The starting design was a 69-residue minibinder that sat with two helices against the hydrogenase maturation factor HypA, from the Terrabacteria group. All structures described here, and all gains, losses and ties in binding, were computed rather than measured.

Target sequence: MHEMGITQGILDASFEAAEAAGAKRIIDIRISVGELTEVVDFALQFAFEALTPGTLAEGATLTVNHVSARSHCNACGEDYEHDRFQMVCPRCDGFDVSLLQGRELQIDSIETEDDVEDDVPSPETAQE

Starting binder sequence: QNGSLSEADLLEWFDFFLESYGEMRKRYSKREARRRFRRFVREFKEEAGELNADILREFRRRVERVLNQ

The two are predicted to dock like this:
């Protein structure tokens, strides 16, 4: 069970990116998590809640995009979606398969909030 | 359906609880940490509980013991 360490890594990378962009606060962090990572979404969410108070990400949301495992059978050419227990091509029962996706563990984007003293040049956009 | 929760799975989940609750206690009041963890237990039960109610009950029992310290 590695969700605490994974969440800490996501937060550390997000803090570095937000600081490099001059942001004052993180509102949302979007990540992609592949089926084959065996990462449990609600455990990530719990770790996120545990680690964010007092940081740039206090009150932020963690948005998880789940990526199914997909493979290509090199014997018959079938592309197929599967879980982590699928060991063979479902069409031909061959085991000569190549993973197309499903091991992702990455930050896709970070949404930040700029205060009146941030990069926003004027408050007139705030009237909308 | 995935397989049922095993005793080894329970121990791994309890280790995760101890670590994450410890971090919450540094940052949240005891009341807020307990409220958030009870929500976690509910979601955990929904994710895994239909197959092994005894293991989930034991997990919850162990967690509540820690929360009441």
């Amino acid at each position: 069970m590695h969700e605490m360490g994974i969440t800490q890594g996501i937060l550390d990378a997000s803090f570095e990116a937000a600081e490099a962009a001059g942001a004052k606060r993180i509102i949302d962090i979007r990540i992609s998590v592949g089926e084959l990572t065996e990462v449990v979404d609600f455990a990530l969410q719990f770790a996120f809640e545990a680690l964010t108070p007092g940081t740039l990400a206090e009150g932020a949301t963690l948005t998880v995009n789940h990526v199914s495992a997909r493979s290509h059978c090199n014997a018959c050419g079938e592309d197929y979606e599967h879980d982590r227990f699928q060991m063979v091509c479902p069409r031909c029962d061959g085991f000569d398969v190549s993973l197309l996706q499903g091991r992702e563990l990455q930050i896709d984007s970070i949404e930040t909030e700029d205060d009146v003293e941030d990069d926003v040049p004027s408050p007139e956009t705030a009237q909308e | 359906q995935n397989g049922s929760l095993s005793e080894a799975d329970l121990l791994e989940w309890f280790d995760f609880f101890l670590e994450s609750y410890g971090e919450m206690r540094k940052r949240y009041s005891k009341r807020e940490a307990r409220r958030r963890f009870r929500r976690f237990v509910r979601e955990f039960k929904e994710e895994a509980g239909e197959l092994n109610a005894d293991i989930l009950r034991e997990f919850r029992r162990r967690v509540e013991r820690v929360l009441n310290q």

On binder helix 1, Trp13 and Phe16 covered a hydrophobic patch including target Met1 and Ala43, while Glu19, Glu23, Met24 and Arg27 stretched from target Met4 to Pro53. Binder Tyr28 reached in from the following loop. Helix 2 set phenylalanines against target Phe42 and Phe46, and arginines against target Glu49. Each candidate mutated the reference, meaning the best binder up to that point.

Here tyrosine 28 to histidine lowered predicted binding sharply. The tyrosine had rested against target Pro53 and hydrogen-bonded to the backbone of target Glu49. The variant could not be placed reliably, so its contacts were unknown, but a smaller, more polar ring may have been a poor partner for the proline.

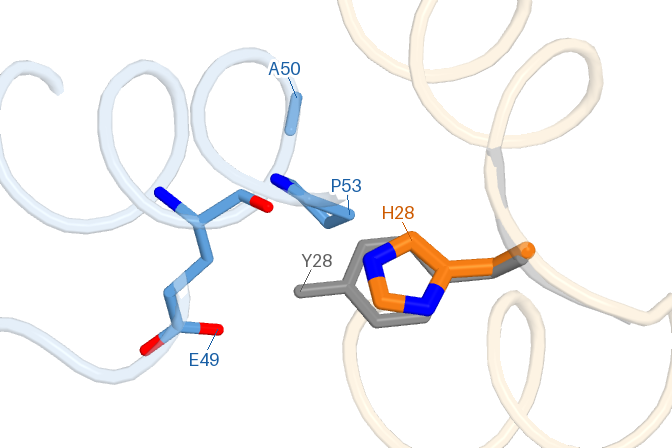
Tyrosine 28 to histidine on the reference pose, with the old side chain gray, the new one orange, and target Glu49, Ala50 and Pro53 blue. Here and below, any dashes link polar atoms that lie close in one sampled model; some don't hold up in repeat predictions, and the text doesn't count them.

Asparagine 2 to valine with serine 20 to alanine was expected to strengthen the complex. Val2, in a loop, made no lasting contact. On helix 1, Ala20 settled against target Met4 and Phe46, which serine had only grazed, and binder Phe16 also reached Met4. Removing a hydroxyl from this nonpolar spot plausibly helped, although neither mutation was tested alone. The double mutant became the reference.

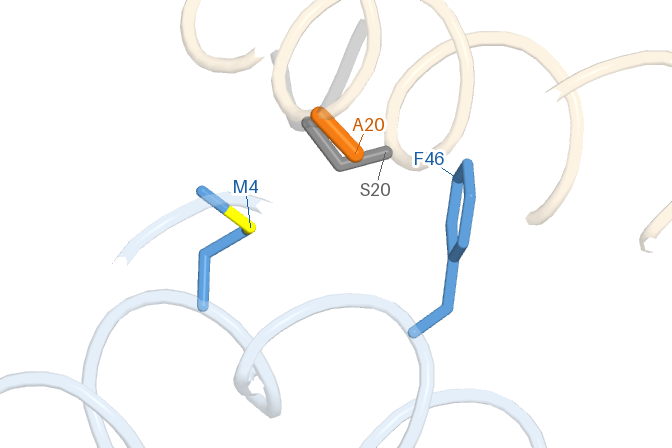
Serine 20 to alanine, with target Met4 and Phe46.

Predicted binding by the phenylalanine 17 to glutamate variant trailed far behind that of the reference. This helix 1 phenylalanine had no persistent target contact, yet replacing it left no dependable model of the complex. A charge so near the hydrophobic interface may have been costly, or the binder may have needed the ring for its own fold.

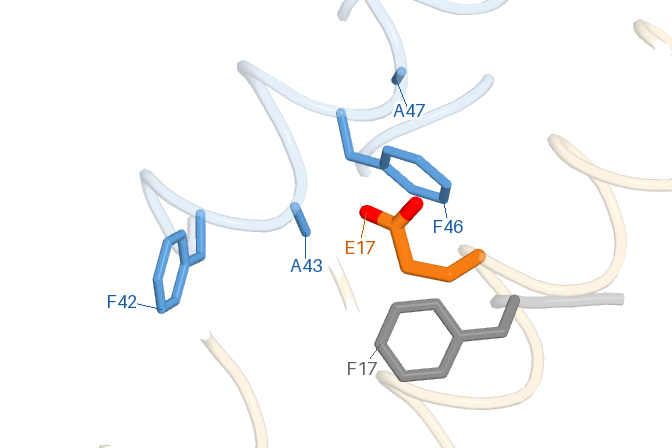
Phenylalanine 17 to glutamate on the reference pose, with target Phe42, Ala43, Phe46 and Ala47.

Glutamate 19 to lysine was tried with glutamate 23 to glutamine; modelled binding dropped steeply. Both helix 1 positions lost target Met4, and position 23 and binder Arg27 both lost target Leu51. Gln23 merely brushed target Ala50. The shift toward positive charge may have unsettled this stretch, but the two effects could not be separated.

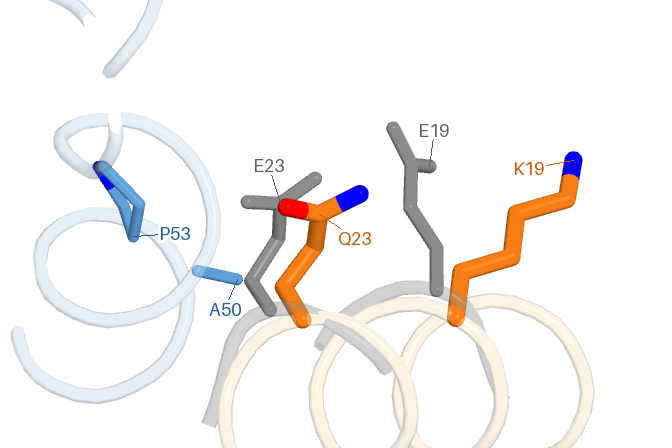
Glutamate 19 to lysine and glutamate 23 to glutamine, with the reference overlaid on the new pose beside target Ala50 and Pro53.

Here arginine 36 to glutamine greatly lowered computed binding. The arginine, on helix 2, had formed a salt bridge with target Glu49, which glutamine scarcely reached. Binder Tyr28 also lost its hydrogen bond, and binder Arg27 left target Leu51. The shorter polar side chain seemed to loosen this whole end of the interface.

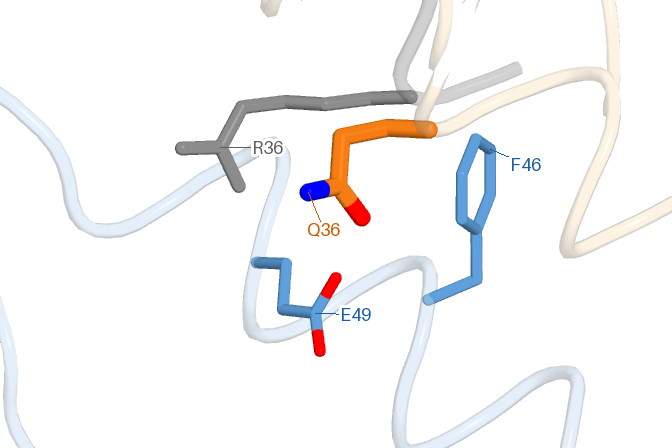
Arginine 36 to glutamine, with target Phe46 and Glu49.

Glutamate 47 to tryptophan was expected to strengthen the complex. On helix 2, the glutamate had met only target Phe42, whereas tryptophan covered target Val40 as well. A broad ring probably suited these nonpolar residues better than a carboxylate did. Trp47 joined Val2 and Ala20 in the reference.

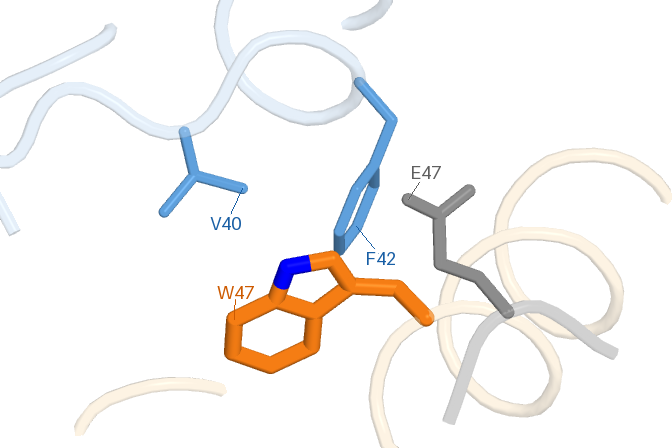
Glutamate 47 to tryptophan, with target Val40 and Phe42.

Modelled binding by the glutamate 12 to tryptophan variant resembled that of the reference. This helix 1 position went from skimming target Met1 to leaning on target His2. However, binder Trp13 lost target Met1 and Phe42, and binder Phe16 lost target Ala47. The gain and losses apparently cancelled, and the mutation was not kept.

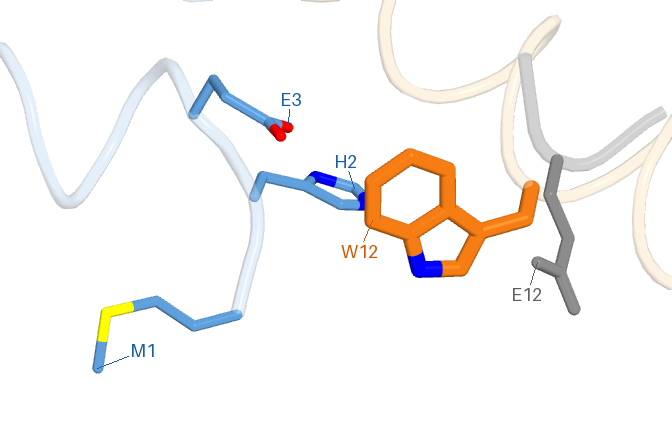
Glutamate 12 to tryptophan, with target Met1, His2 and Glu3.

Tryptophan 13 to methionine was tried with phenylalanine 44 to tyrosine; predicted binding fell a long way. Methionine held none of the tryptophan's contacts with target Met1, Val40, Phe42 and Ala43. Tyr44, on helix 2, still met target Phe42, and binder Phe17 gained target Phe46. Losing the large ring at position 13 was the likelier cause, though the added hydroxyl could have contributed.

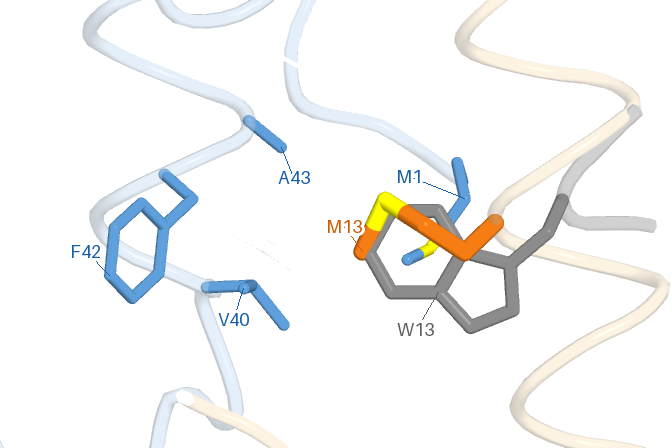
Tryptophan 13 to methionine, with target Met1, Val40, Phe42 and Ala43.

Here tryptophan 13 to phenylalanine lowered predicted binding. The smaller ring retained target Met1, Val40 and Phe42 but no longer reached Ala43. This suggested that being aromatic was not enough, and that the patch favored the full breadth of tryptophan.

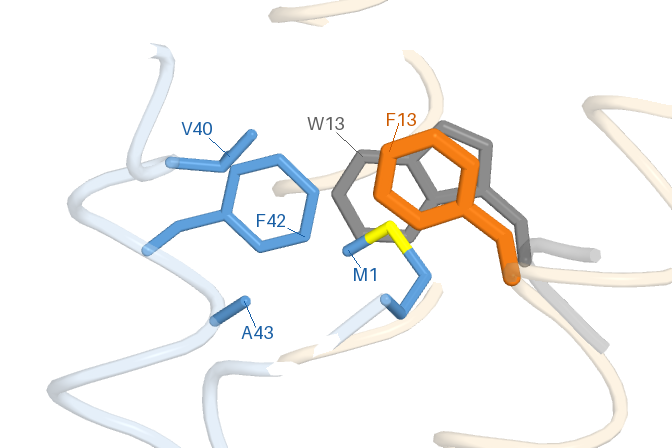
Tryptophan 13 to phenylalanine, with target Met1, Val40, Phe42 and Ala43.

Phenylalanine 16 to tryptophan was expected to weaken the complex. From helix 1, the phenylalanine had bridged target Met1, Glu3 and Met4 on one side and target Ala43, Phe46 and Ala47 on the other. Tryptophan gave up Met1 and Glu3, perhaps because it was too bulky to nest between the two segments.

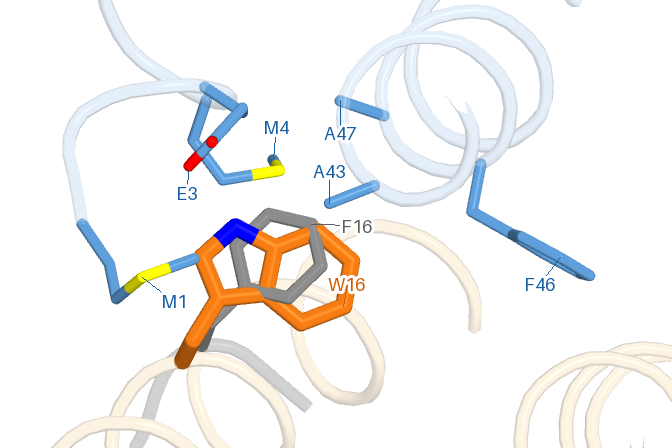
Phenylalanine 16 to tryptophan, with target Met1, Glu3, Met4, Ala43, Phe46 and Ala47.

With glutamate 43 to leucine and phenylalanine 44 to tryptophan, computed binding trailed that of the reference. On helix 2, position 43 lost its faint touch on target Phe42, while Trp44 met that residue as phenylalanine had. The added hydrophobic bulk found no new partner, but the contacts did not clearly explain the decline or single out either mutation.

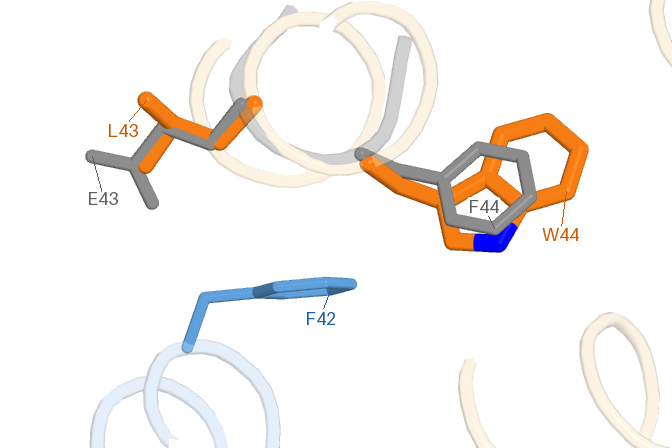
Glutamate 43 to leucine and phenylalanine 44 to tryptophan, with target Phe42.

Methionine 24 to leucine was tried; modelled binding held steady. This helix 1 position kept target Phe46 and Ala50 but let go of Glu49. Among other shifts, binder Phe17 gained target Phe42 and Phe46, binder Phe40 lost Phe42, and the hydrogen bond from binder Tyr28 disappeared. Leucine seemed an adequate hydrophobic substitute, though the reference retained methionine.

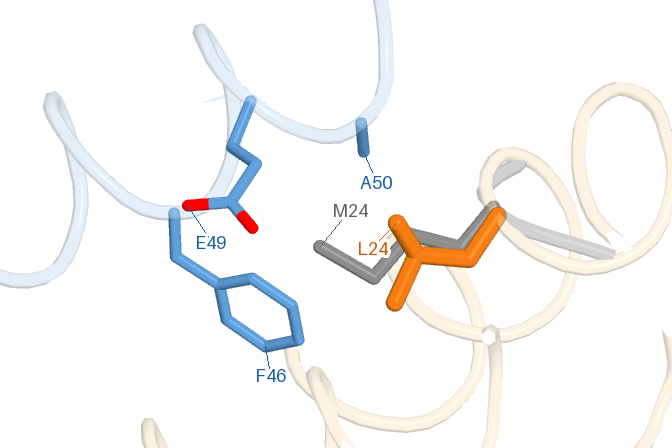
Methionine 24 to leucine, with target Phe46, Glu49 and Ala50.

Here tyrosine 28 to leucine kept predicted binding about level. Leucine stayed against target Pro53 without the hydrogen bond. Target Glu49 also lost binder Met24 and its salt bridge with binder Arg36, while binder Glu12 gained a hydrogen bond to the backbone of target Met1. Set beside the histidine result, this suggested that nonpolar cover for the proline mattered more than the tyrosine's hydrogen bond. The reference was unchanged.

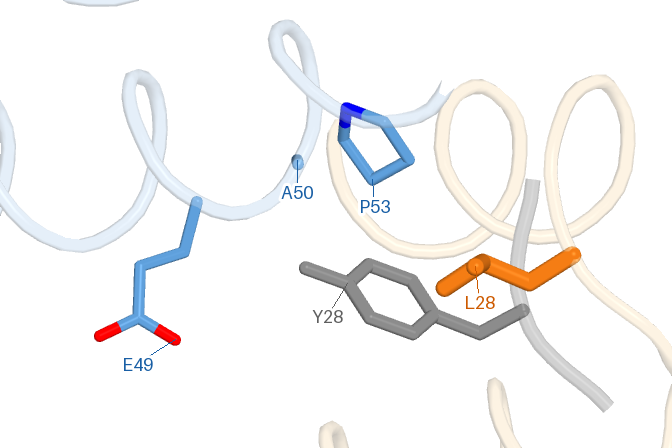
Tyrosine 28 to leucine, with target Glu49, Ala50 and Pro53.

Phenylalanine 37 to glycine was expected to strengthen the complex greatly. This helix 2 position all but lost its contact with target Phe46, and binder Phe17 took up contact with that ring. Glycine usually destabilizes a helix, so one possible reading was that the phenylalanine had crowded the space around target Phe46. The contacts alone did not account for so large a gain. Gly37 was carried into the reference.

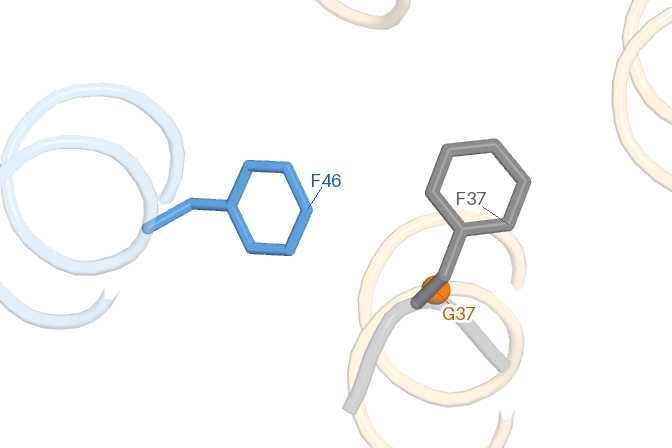
Phenylalanine 37 to glycine, with target Phe46.

Predicted binding by the methionine 24 to arginine variant fell far short of the reference. Methionine had lain against target Phe46, Glu49 and Ala50, and no trustworthy arrangement emerged with arginine. Since leucine had been tolerated, the likely problem was a bulky charged group in a largely nonpolar site, even with a glutamate nearby.

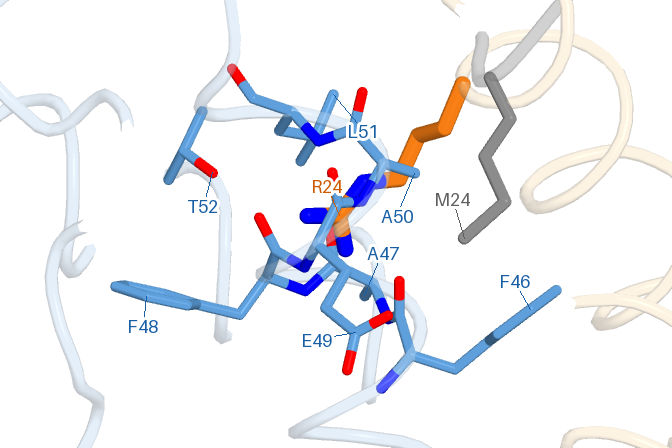
Methionine 24 to arginine on the reference pose, with target Phe46 through Thr52.

Glutamate 12 to aspartate was tried with arginine 36 to methionine; computed binding stayed about the same. Asp12 remained only marginally in touch with target Met1. Met36 lay alongside target Glu49 in place of the salt bridge. Given the glutamine result, close contact may have counted for more than charge, although the paired mutation and newer reference made that uncertain. Neither mutation was kept.

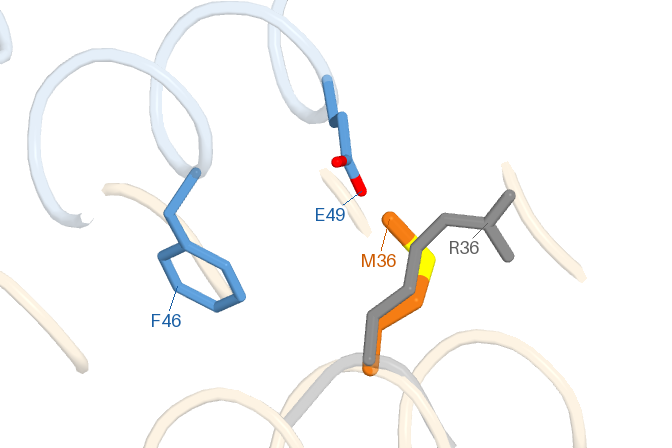
Arginine 36 to methionine, with target Phe46 and Glu49.

Here tryptophan 47 to phenylalanine kept modelled binding steady. Phenylalanine still spanned target Val40 and Phe42, so either aromatic ring appeared sufficient at this site, unlike at position 13. Trp47 stayed in the reference.

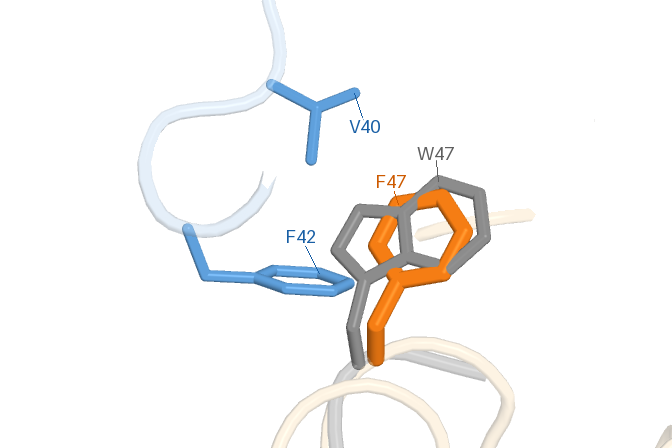
Tryptophan 47 to phenylalanine, with target Val40 and Phe42.

Glutamate 19 to valine was expected to leave the strength of the complex essentially unchanged. Valine touched target Met4 as glutamate had, suggesting that this contact relied on side-chain carbons more than on negative charge. It was not carried forward.

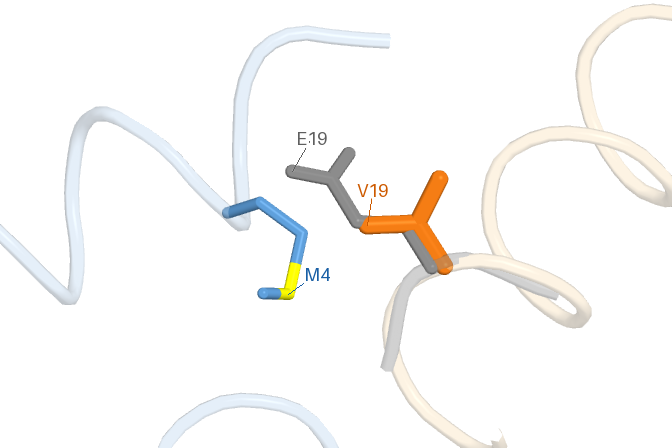
Glutamate 19 to valine, with target Met4.

Computed binding by the glutamate 43 to phenylalanine variant resembled that of the reference. Glu43 already rested against target Phe42 in this reference, and phenylalanine met the same residue without finding another. The ring apparently added little and was not adopted.

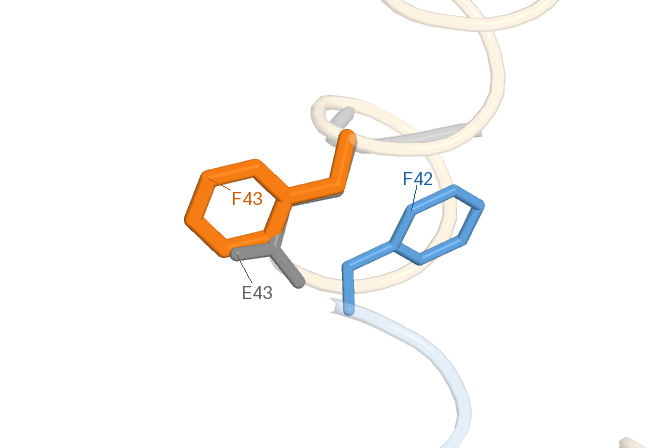
Glutamate 43 to phenylalanine, with target Phe42.

The best design overall combined asparagine 2 to valine, serine 20 to alanine, phenylalanine 37 to glycine and glutamate 47 to tryptophan. It was predicted to bind far better than the starting design, and its interface was modelled with confidence.

Final binder sequence: QVGSLSEADLLEWFDFFLEAYGEMRKRYSKREARRRGRRFVREFKEWAGELNADILREFRRRVERVLNQ

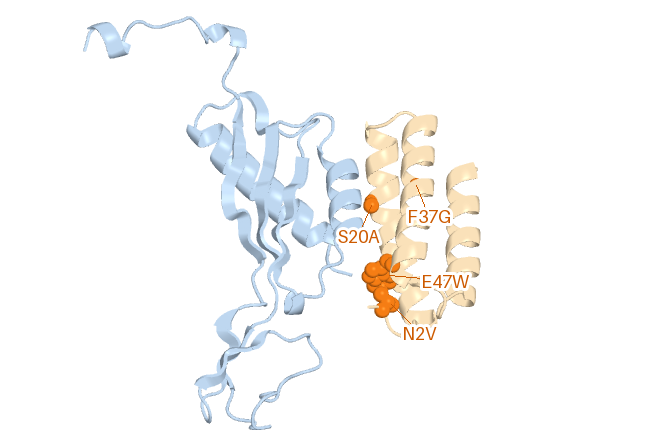
The final complex, with the target pale blue, the binder pale orange and the side chains that differ from the start as orange spheres.

Against HypA, the predictions favored a hydrophobic face sized to fit around target Met1, Met4, Val40, Phe42 and Phe46. On binder helix 1, that meant tryptophan at 13, phenylalanine at 16 and 17, and methionine or leucine at 24, with alanine at 20 a probable help. On helix 2, they favored an aromatic ring at 47 and glycine over phenylalanine at 37, with binder Phe40 and Phe44 remaining against target Phe42. Near target Glu49 and Pro53, they accepted tyrosine or leucine at binder position 28 and a long side chain, arginine or methionine, at 36. Binder positions 12, 19 and 43 tolerated some changes without benefit.

The predictions argued against glutamate at binder position 17, arginine at 24, histidine at 28 and glutamine at 36, and against pairing lysine at 19 with glutamine at 23, or leucine at 43 with tryptophan at 44. They also disfavored shrinking the ring at 13 or enlarging it at 16, so the fit of each side chain appeared to matter more than total hydrophobic bulk.